Side-chain replacements in a minibinder against a bacterial DUF995 domain-containing protein

The target is a bacterial DUF995 domain-containing protein.

Target sequence: MKIMTTALLCAFLTLVASSSAAEKEHWRSVKGTSLQKLFQDKEFADGVHFAYQFKAGGTFAGTEMSKRVSGSWRVQGNEFCWKWVRPPDPEECYAVQQDGAHVRLLINGSEAWYGTLQKLP

Starting binder sequence: MELKEQAKEVMEEYIKEQGMNAYILLIRMRKDSDGIIVIRFAVYDRDEGEYIWIKLEYDGEEFTV

Computed backbone of the complex, before any changes:
């Protein structure tokens, strides 16, 4: 008799626990001129390792692992491109996806960079 | 499994094989002009108290250090 009452309480608790998995990412592609608006005068950061500030004029600067970094950026077709000057690195271009303040840069559909974009003061 | 996660597993095994007391801080990925994916890892060495950059390359089939 006490087994049937306990079983009902356990089933209720398991239903409550499973509702916590409903949150999903909603990545949307950003393309064309929307890419310029997305990145200009913004900071791209992961909160721990890097923060890069993109100026509307096509330069960026910031910090990575506590060292100063810099380069140039531009939109080419449907891709965000940057060319690092300090340290030097060839130009690389990425497809871009956004989910709220979160942004990721993709290589062949795989996430290469992840962080947040926030307005500069 | 995403490529970034696969690359991380390969680097973790490399760290273990080298006997390093270290862990991965940051992963940077790009594609070069030949289509090779270049993955750079900032690896913090606890014994040295510093990080170093280690490069991994992926040609579409295998990773090389």
């Amino acid at each position: 008799m006490k087994i049937m009452t306990t079983a009902l309480l356990c089933a209720f608790l398991t239903l409550v626990a499973s509702s916590s998995a409903a949150e999903k990412e909603h990545w949307r592609s950003v393309k064309g001129t929307s890419l310029q608006k997305l990145f200009q005068d913004k900071e791209f950061a992961d909160g721990v390792h890097f923060a890069y500030q993109f100026k509307a004029g096509g330069t960026f600067a910031g910090t990575e692992m506590s060292k100063r970094v810099s380069g140039s950026w531009r939109v080419q077709g449907n891709e965000f491109c940057w060319k690092w000057v300090r340290p030097p690195d060839p130009e690389e271009c990425y497809a871009v996806q956004q989910d709220g303040a979160h942004v990721r840069l993709l290589i062949n559909g795989s996430e290469a960079w992840y962080g947040t974009l926030q307005k500069l003061p | 499994m995403e490529l970034k996660e696969q690359a991380k597993e390969v680097m973790e095994e490399y760290i273990k094989e080298q006997g390093m007391n270290a862990y991965i801080l940051l992963i940077r990925m790009r594609k070069d002009s030949d289509g090779i994916i270049v993955i750079r890892f900032a690896v913090y060495d606890r014994d040295e108290g510093e990080y170093i950059w280690i490069k991994l390359e992926y040609d579409g089939e295998e990773f090389t250090v």

All structures and binding effects described here are computed rather than measured.

1. L25K/K31Q, compared with the starting design, is predicted to bind more weakly. The replacements add a charge to the binder's first strand and remove one from its second. Neither design adopts a reliable pose, so contacts cannot explain the decline.

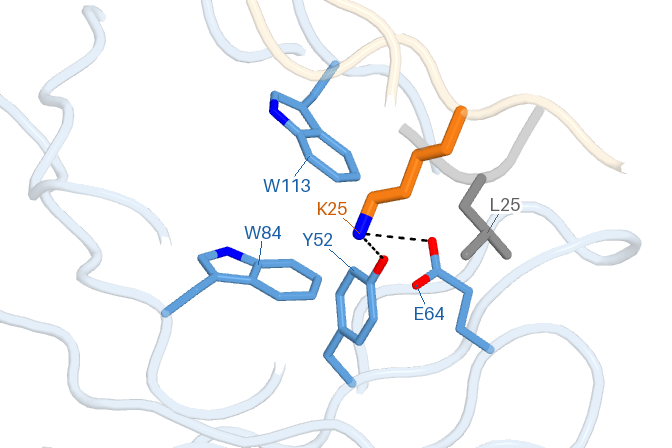
L25K near target Y52, E64, W84 and W113, with the old binder laid onto the new pose (old side chain gray, new orange, target blue). Dashes in these pictures mark polar contacts in a single prediction; the text follows the consensus of the predictions, so the two can differ.

2. Under L25Q, predicted affinity for the target goes down. A polar amide takes the place of leucine in the first strand, but the binder's placement remains uncertain, and the start is still the running best.

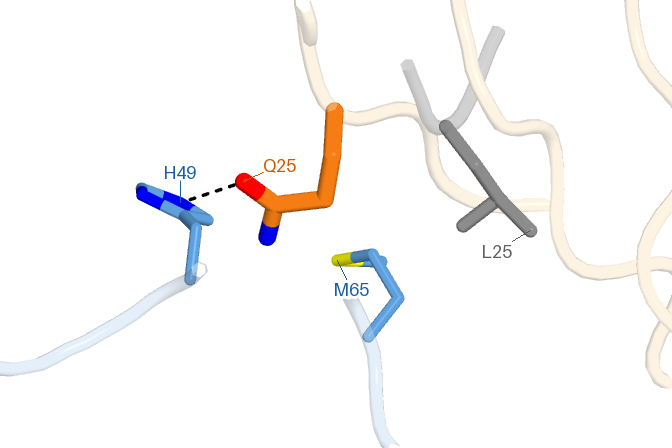
L25Q with target H49 and M65.

3. When R40E is introduced, the modelled complex is about as tight as before. Reversing this charge in the third strand yields no dependable pose, and the mutant is set aside.

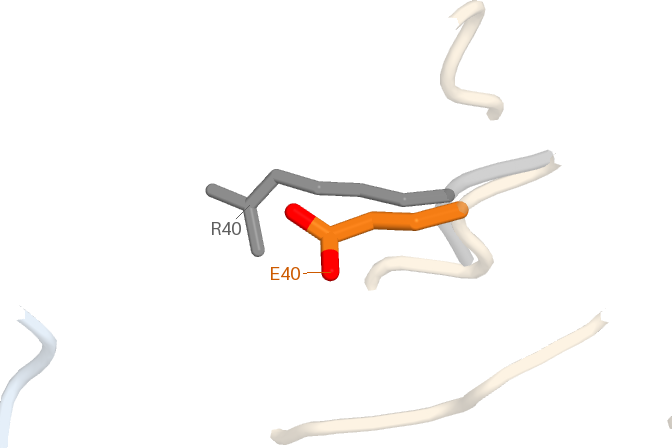
R40E, with the old binder laid onto the new pose and no target residue near enough to draw.

4. L26G/R28I is predicted to be weaker than the running best. Glycine tends to destabilize strands, and isoleucine removes a charge from the following loop, but without a settled pose neither can be blamed.

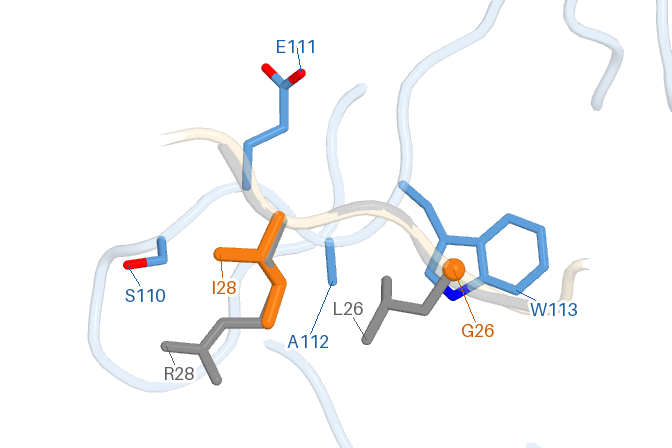
L26G/R28I near target S110, E111, A112 and W113, with the old binder laid onto the new pose.

5. Under L25A, computed affinity holds roughly steady. Shortening this strand side chain leaves the docking unresolved, so the starting sequence is retained.

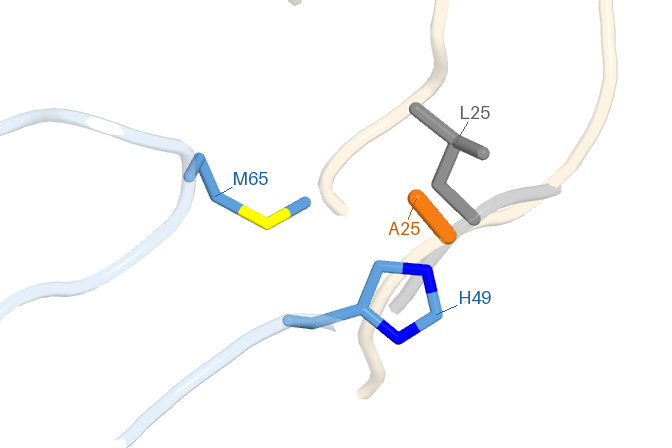
L25A with target H49 and M65.

6. When E2D/K8E/L25Q is introduced, the predicted complex is far tighter, and this mutant becomes the running best. A defined pose emerges, in which the binder's Q25 hydrogen-bonds to H49 in a target loop. D2, near the binder's N-terminus, grazes target S110, while helical E8 makes no stable contact. Since L25Q alone was unfavorable, the gain appears to need one or both of its companions.

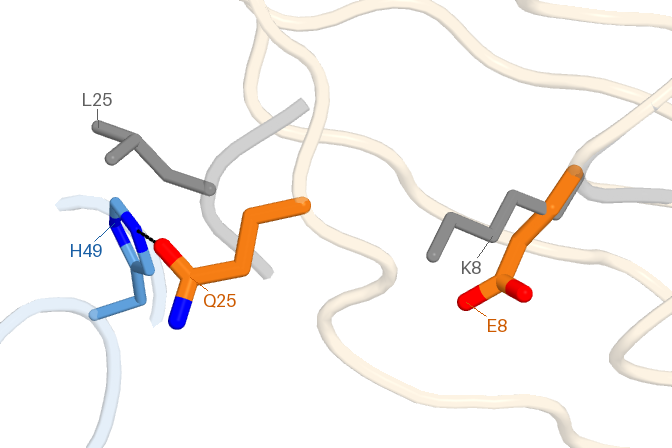
K8E/L25Q with target H49, the old binder laid onto the new pose.

7. L3N/R30Y is predicted to be far weaker than the running best, and the pose is no longer reliable. Helical L3 only brushed target S110, whereas R30, in the second strand, lay against target W84, D89 and W113 and formed a salt bridge with D89. Arginine suits such a mixture of aromatic and acidic residues, and tyrosine lacks its charge. R30Y is thus the likelier cause, although it is not isolated.

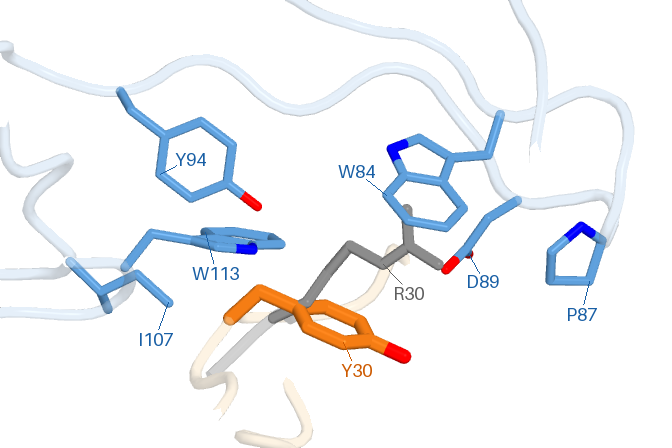
R30Y with target W84, P87, D89, Y94, I107 and W113, the mutant laid onto the earlier pose.

8. Under R40P, predicted affinity goes up, and the replacement is carried forward. Proline rests against target M65 from the third strand, as arginine did. Elsewhere, the binder's K31 gains contact with target E92, while its A42 and Y51 lose contact with target H49. Proline's restricted backbone may reseat the binder, but the contacts do not clearly explain the gain.

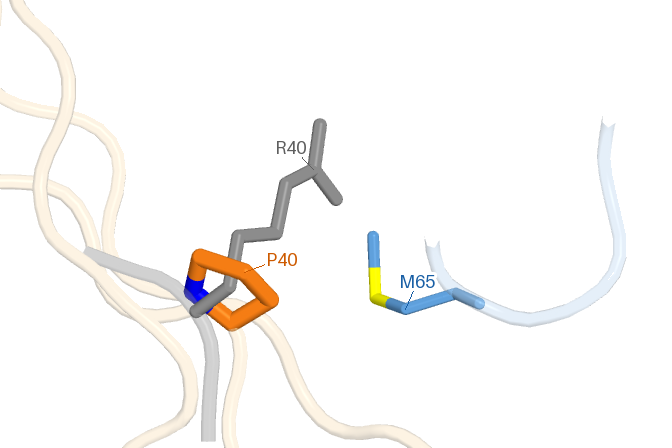
R40P with target M65.

9. When D2E/Q6R/P40R is introduced, the modelled complex is much weaker and loses its defined pose. D2 had lain against target S110 and P40 against target M65, while helical Q6 had no lasting contact. Restoring R40 undoes the previous gain, yet arginine there was compatible with a pose in mutant 6, so the longer acid at position 2 or the new charge at position 6 probably contributes.

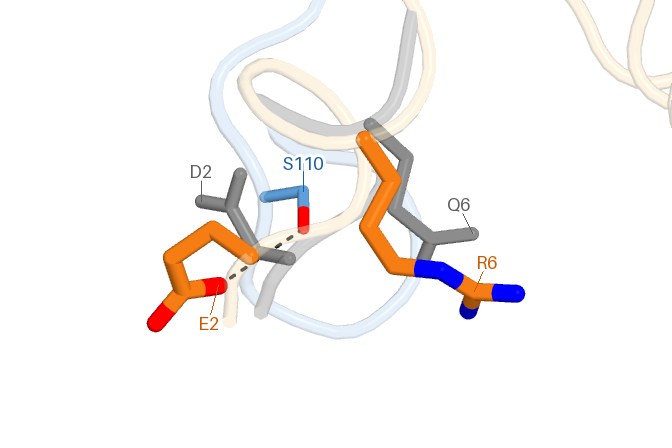
D2E/Q6R with target S110.

10. R46Y/W53V is predicted to be stronger than the running best and succeeds it. Loop position 46 makes no persistent target contact with either side chain. In the fourth strand, valine keeps the contact with target M65 that tryptophan made. The binder's Q25 now also packs against target H49, and its I27 and R28 against target E64. The smaller, strand-favoring valine may allow a closer approach, though the two replacements cannot be separated.

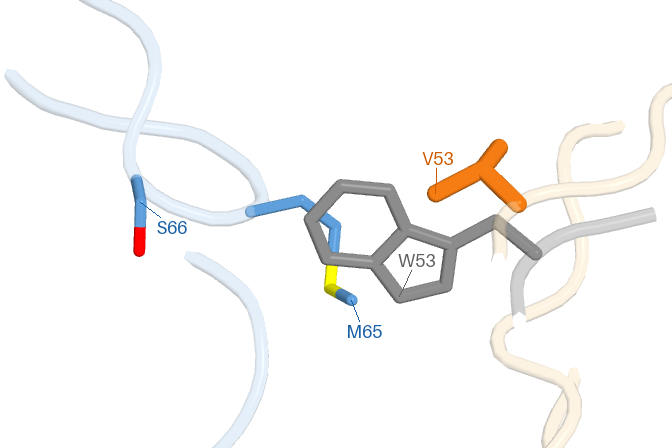
W53V with target M65 and S66.

11. Under L3R/R28N/R30H, computed affinity falls steeply, and no trustworthy pose remains. L3 scarcely reached target S110, but loop residue R28 contacted target W113 and formed a salt bridge with target E64. R30 paired with target D89, hydrogen-bonded to the backbone of target W82 and P90, and lay against target W84, E92 and W113. Asparagine and histidine are shorter and largely uncharged, which plausibly dismantles this network, although individual contributions are unknown.

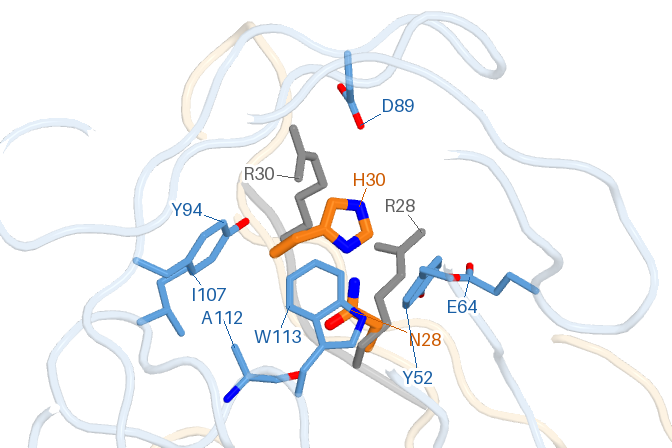
R28N/R30H with target Y52, E64, D89, Y94, I107, A112 and W113, the mutant laid onto the earlier pose.

12. When A42S is introduced, the predicted complex is essentially no different, and alanine is kept. Serine preserves the third strand's contact with target M65 and adds a hydrogen bond to target H49, but the binder's Q25 loses its own bond to that histidine. One bond seems simply to substitute for the other.

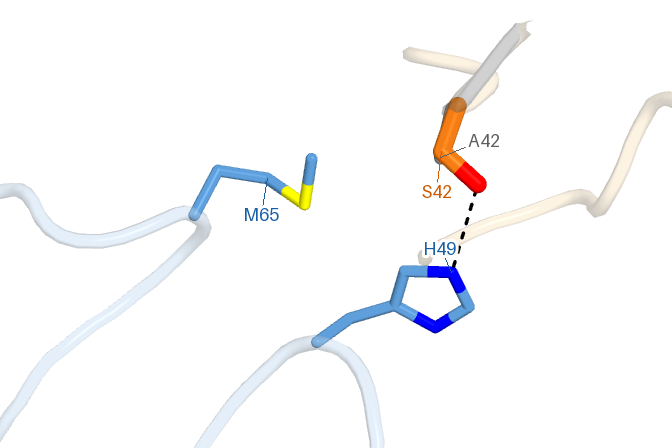
A42S with target H49 and M65.

13. K4N/R28V is predicted to be far weaker than the running best, with no dependable pose. Helical K4 had a salt bridge with target E111 and a backbone hydrogen bond with target S110. R28 had paired with target E64 and touched target W113. Neutral side chains can sustain neither salt bridge, which suggests that charge complementarity matters at one or both sites.

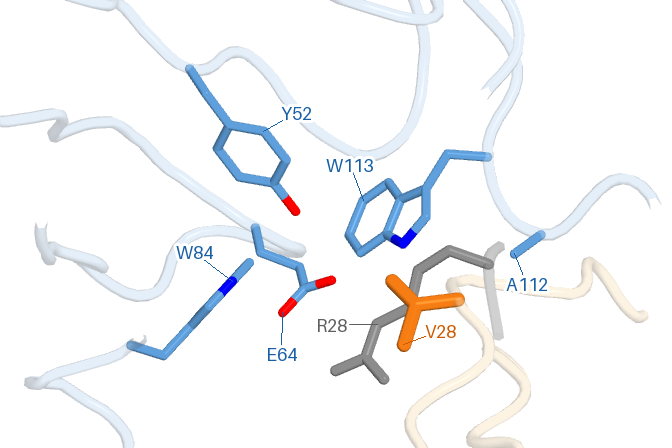
R28V with target Y52, E64, W84, A112 and W113.

14. Under K31Y, modelled affinity drops sharply. Tyrosine retains this second-strand position's contact with target E92 and also reaches target I107, but the binder's R30 loses touch with E92. The added hydrophobic contact apparently cannot compensate for that shift and for the loss of a positive charge beside an acid.

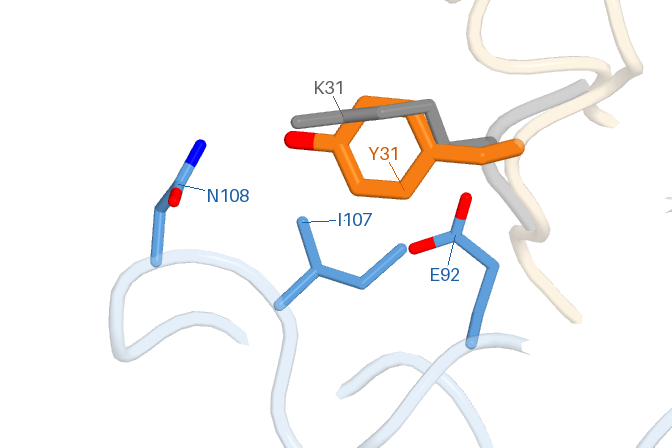
K31Y with target E92, I107 and N108.

15. When Q25L is introduced, the predicted complex is much weaker. Leucine still lies against target H49 but cannot hydrogen-bond to it. This single reversion indicates that glutamine matters in the present background, probably through that bond, even though it was unfavorable on its own in the unsettled starting design.

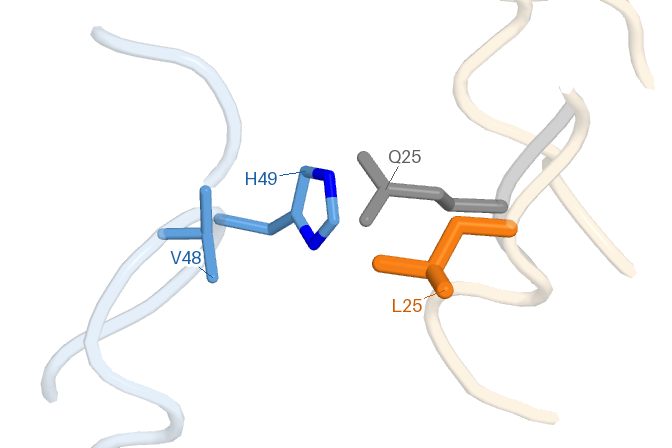
Q25L with target V48 and H49.

16. K31L is predicted to be far weaker than the running best. Leucine still touches target E92, but the binder's R30 again loses that contact, and its K4 loses the backbone hydrogen bond with target S110. As both aromatic and aliphatic replacements fare poorly, lysine's charge is probably what counts, although no salt bridge with E92 is seen.

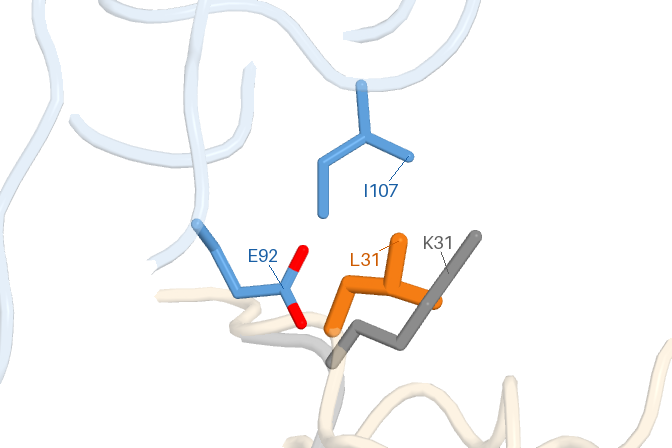
K31L with target E92 and I107.

The best design overall is mutant 10, which carries E2D/K8E/L25Q/R40P/R46Y/W53V. It has a confidently modelled interface and is predicted to bind far more strongly than the start.

Final binder sequence: MDLKEQAEEVMEEYIKEQGMNAYIQLIRMRKDSDGIIVIPFAVYDYDEGEYIVIKLEYDGEEFTV

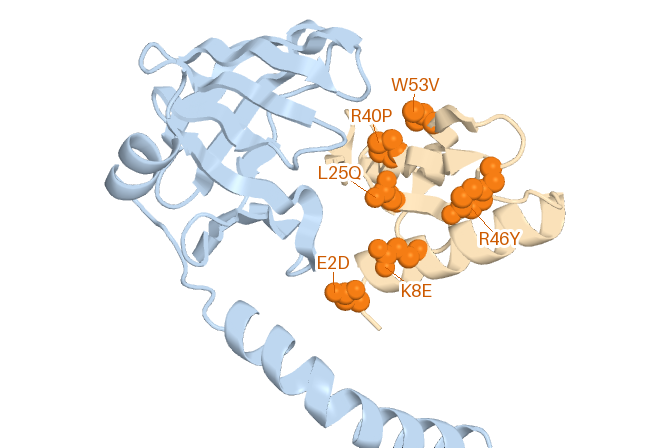
The whole final complex, with the target pale blue, the binder pale orange and side chains that differ from the start as orange spheres.

The predictions favor a binder that meets this target's acidic residues with long, positively charged side chains: K4 at target E111, R28 at E64, R30 at D89 and K31 beside E92. The two arginines also lie against target tryptophans. The evidence is most direct for K31, since the other three were replaced only in combination. Target H49 appears to want a hydrogen-bonding partner, supplied by Q25.

Hydrophobic contacts complete the modelled interface. The binder's I27, A42, Y51 and V53 gather around target M65, and the predictions favor proline over arginine at nearby position 40. The binder's M29 and I37 cover target I107, and M29 makes a backbone hydrogen bond with target A112, although neither position was varied. The replacements to avoid are those that strip the positive charges, especially hydrophobic ones at position 31, and those that leave target H49 without its hydrogen bond.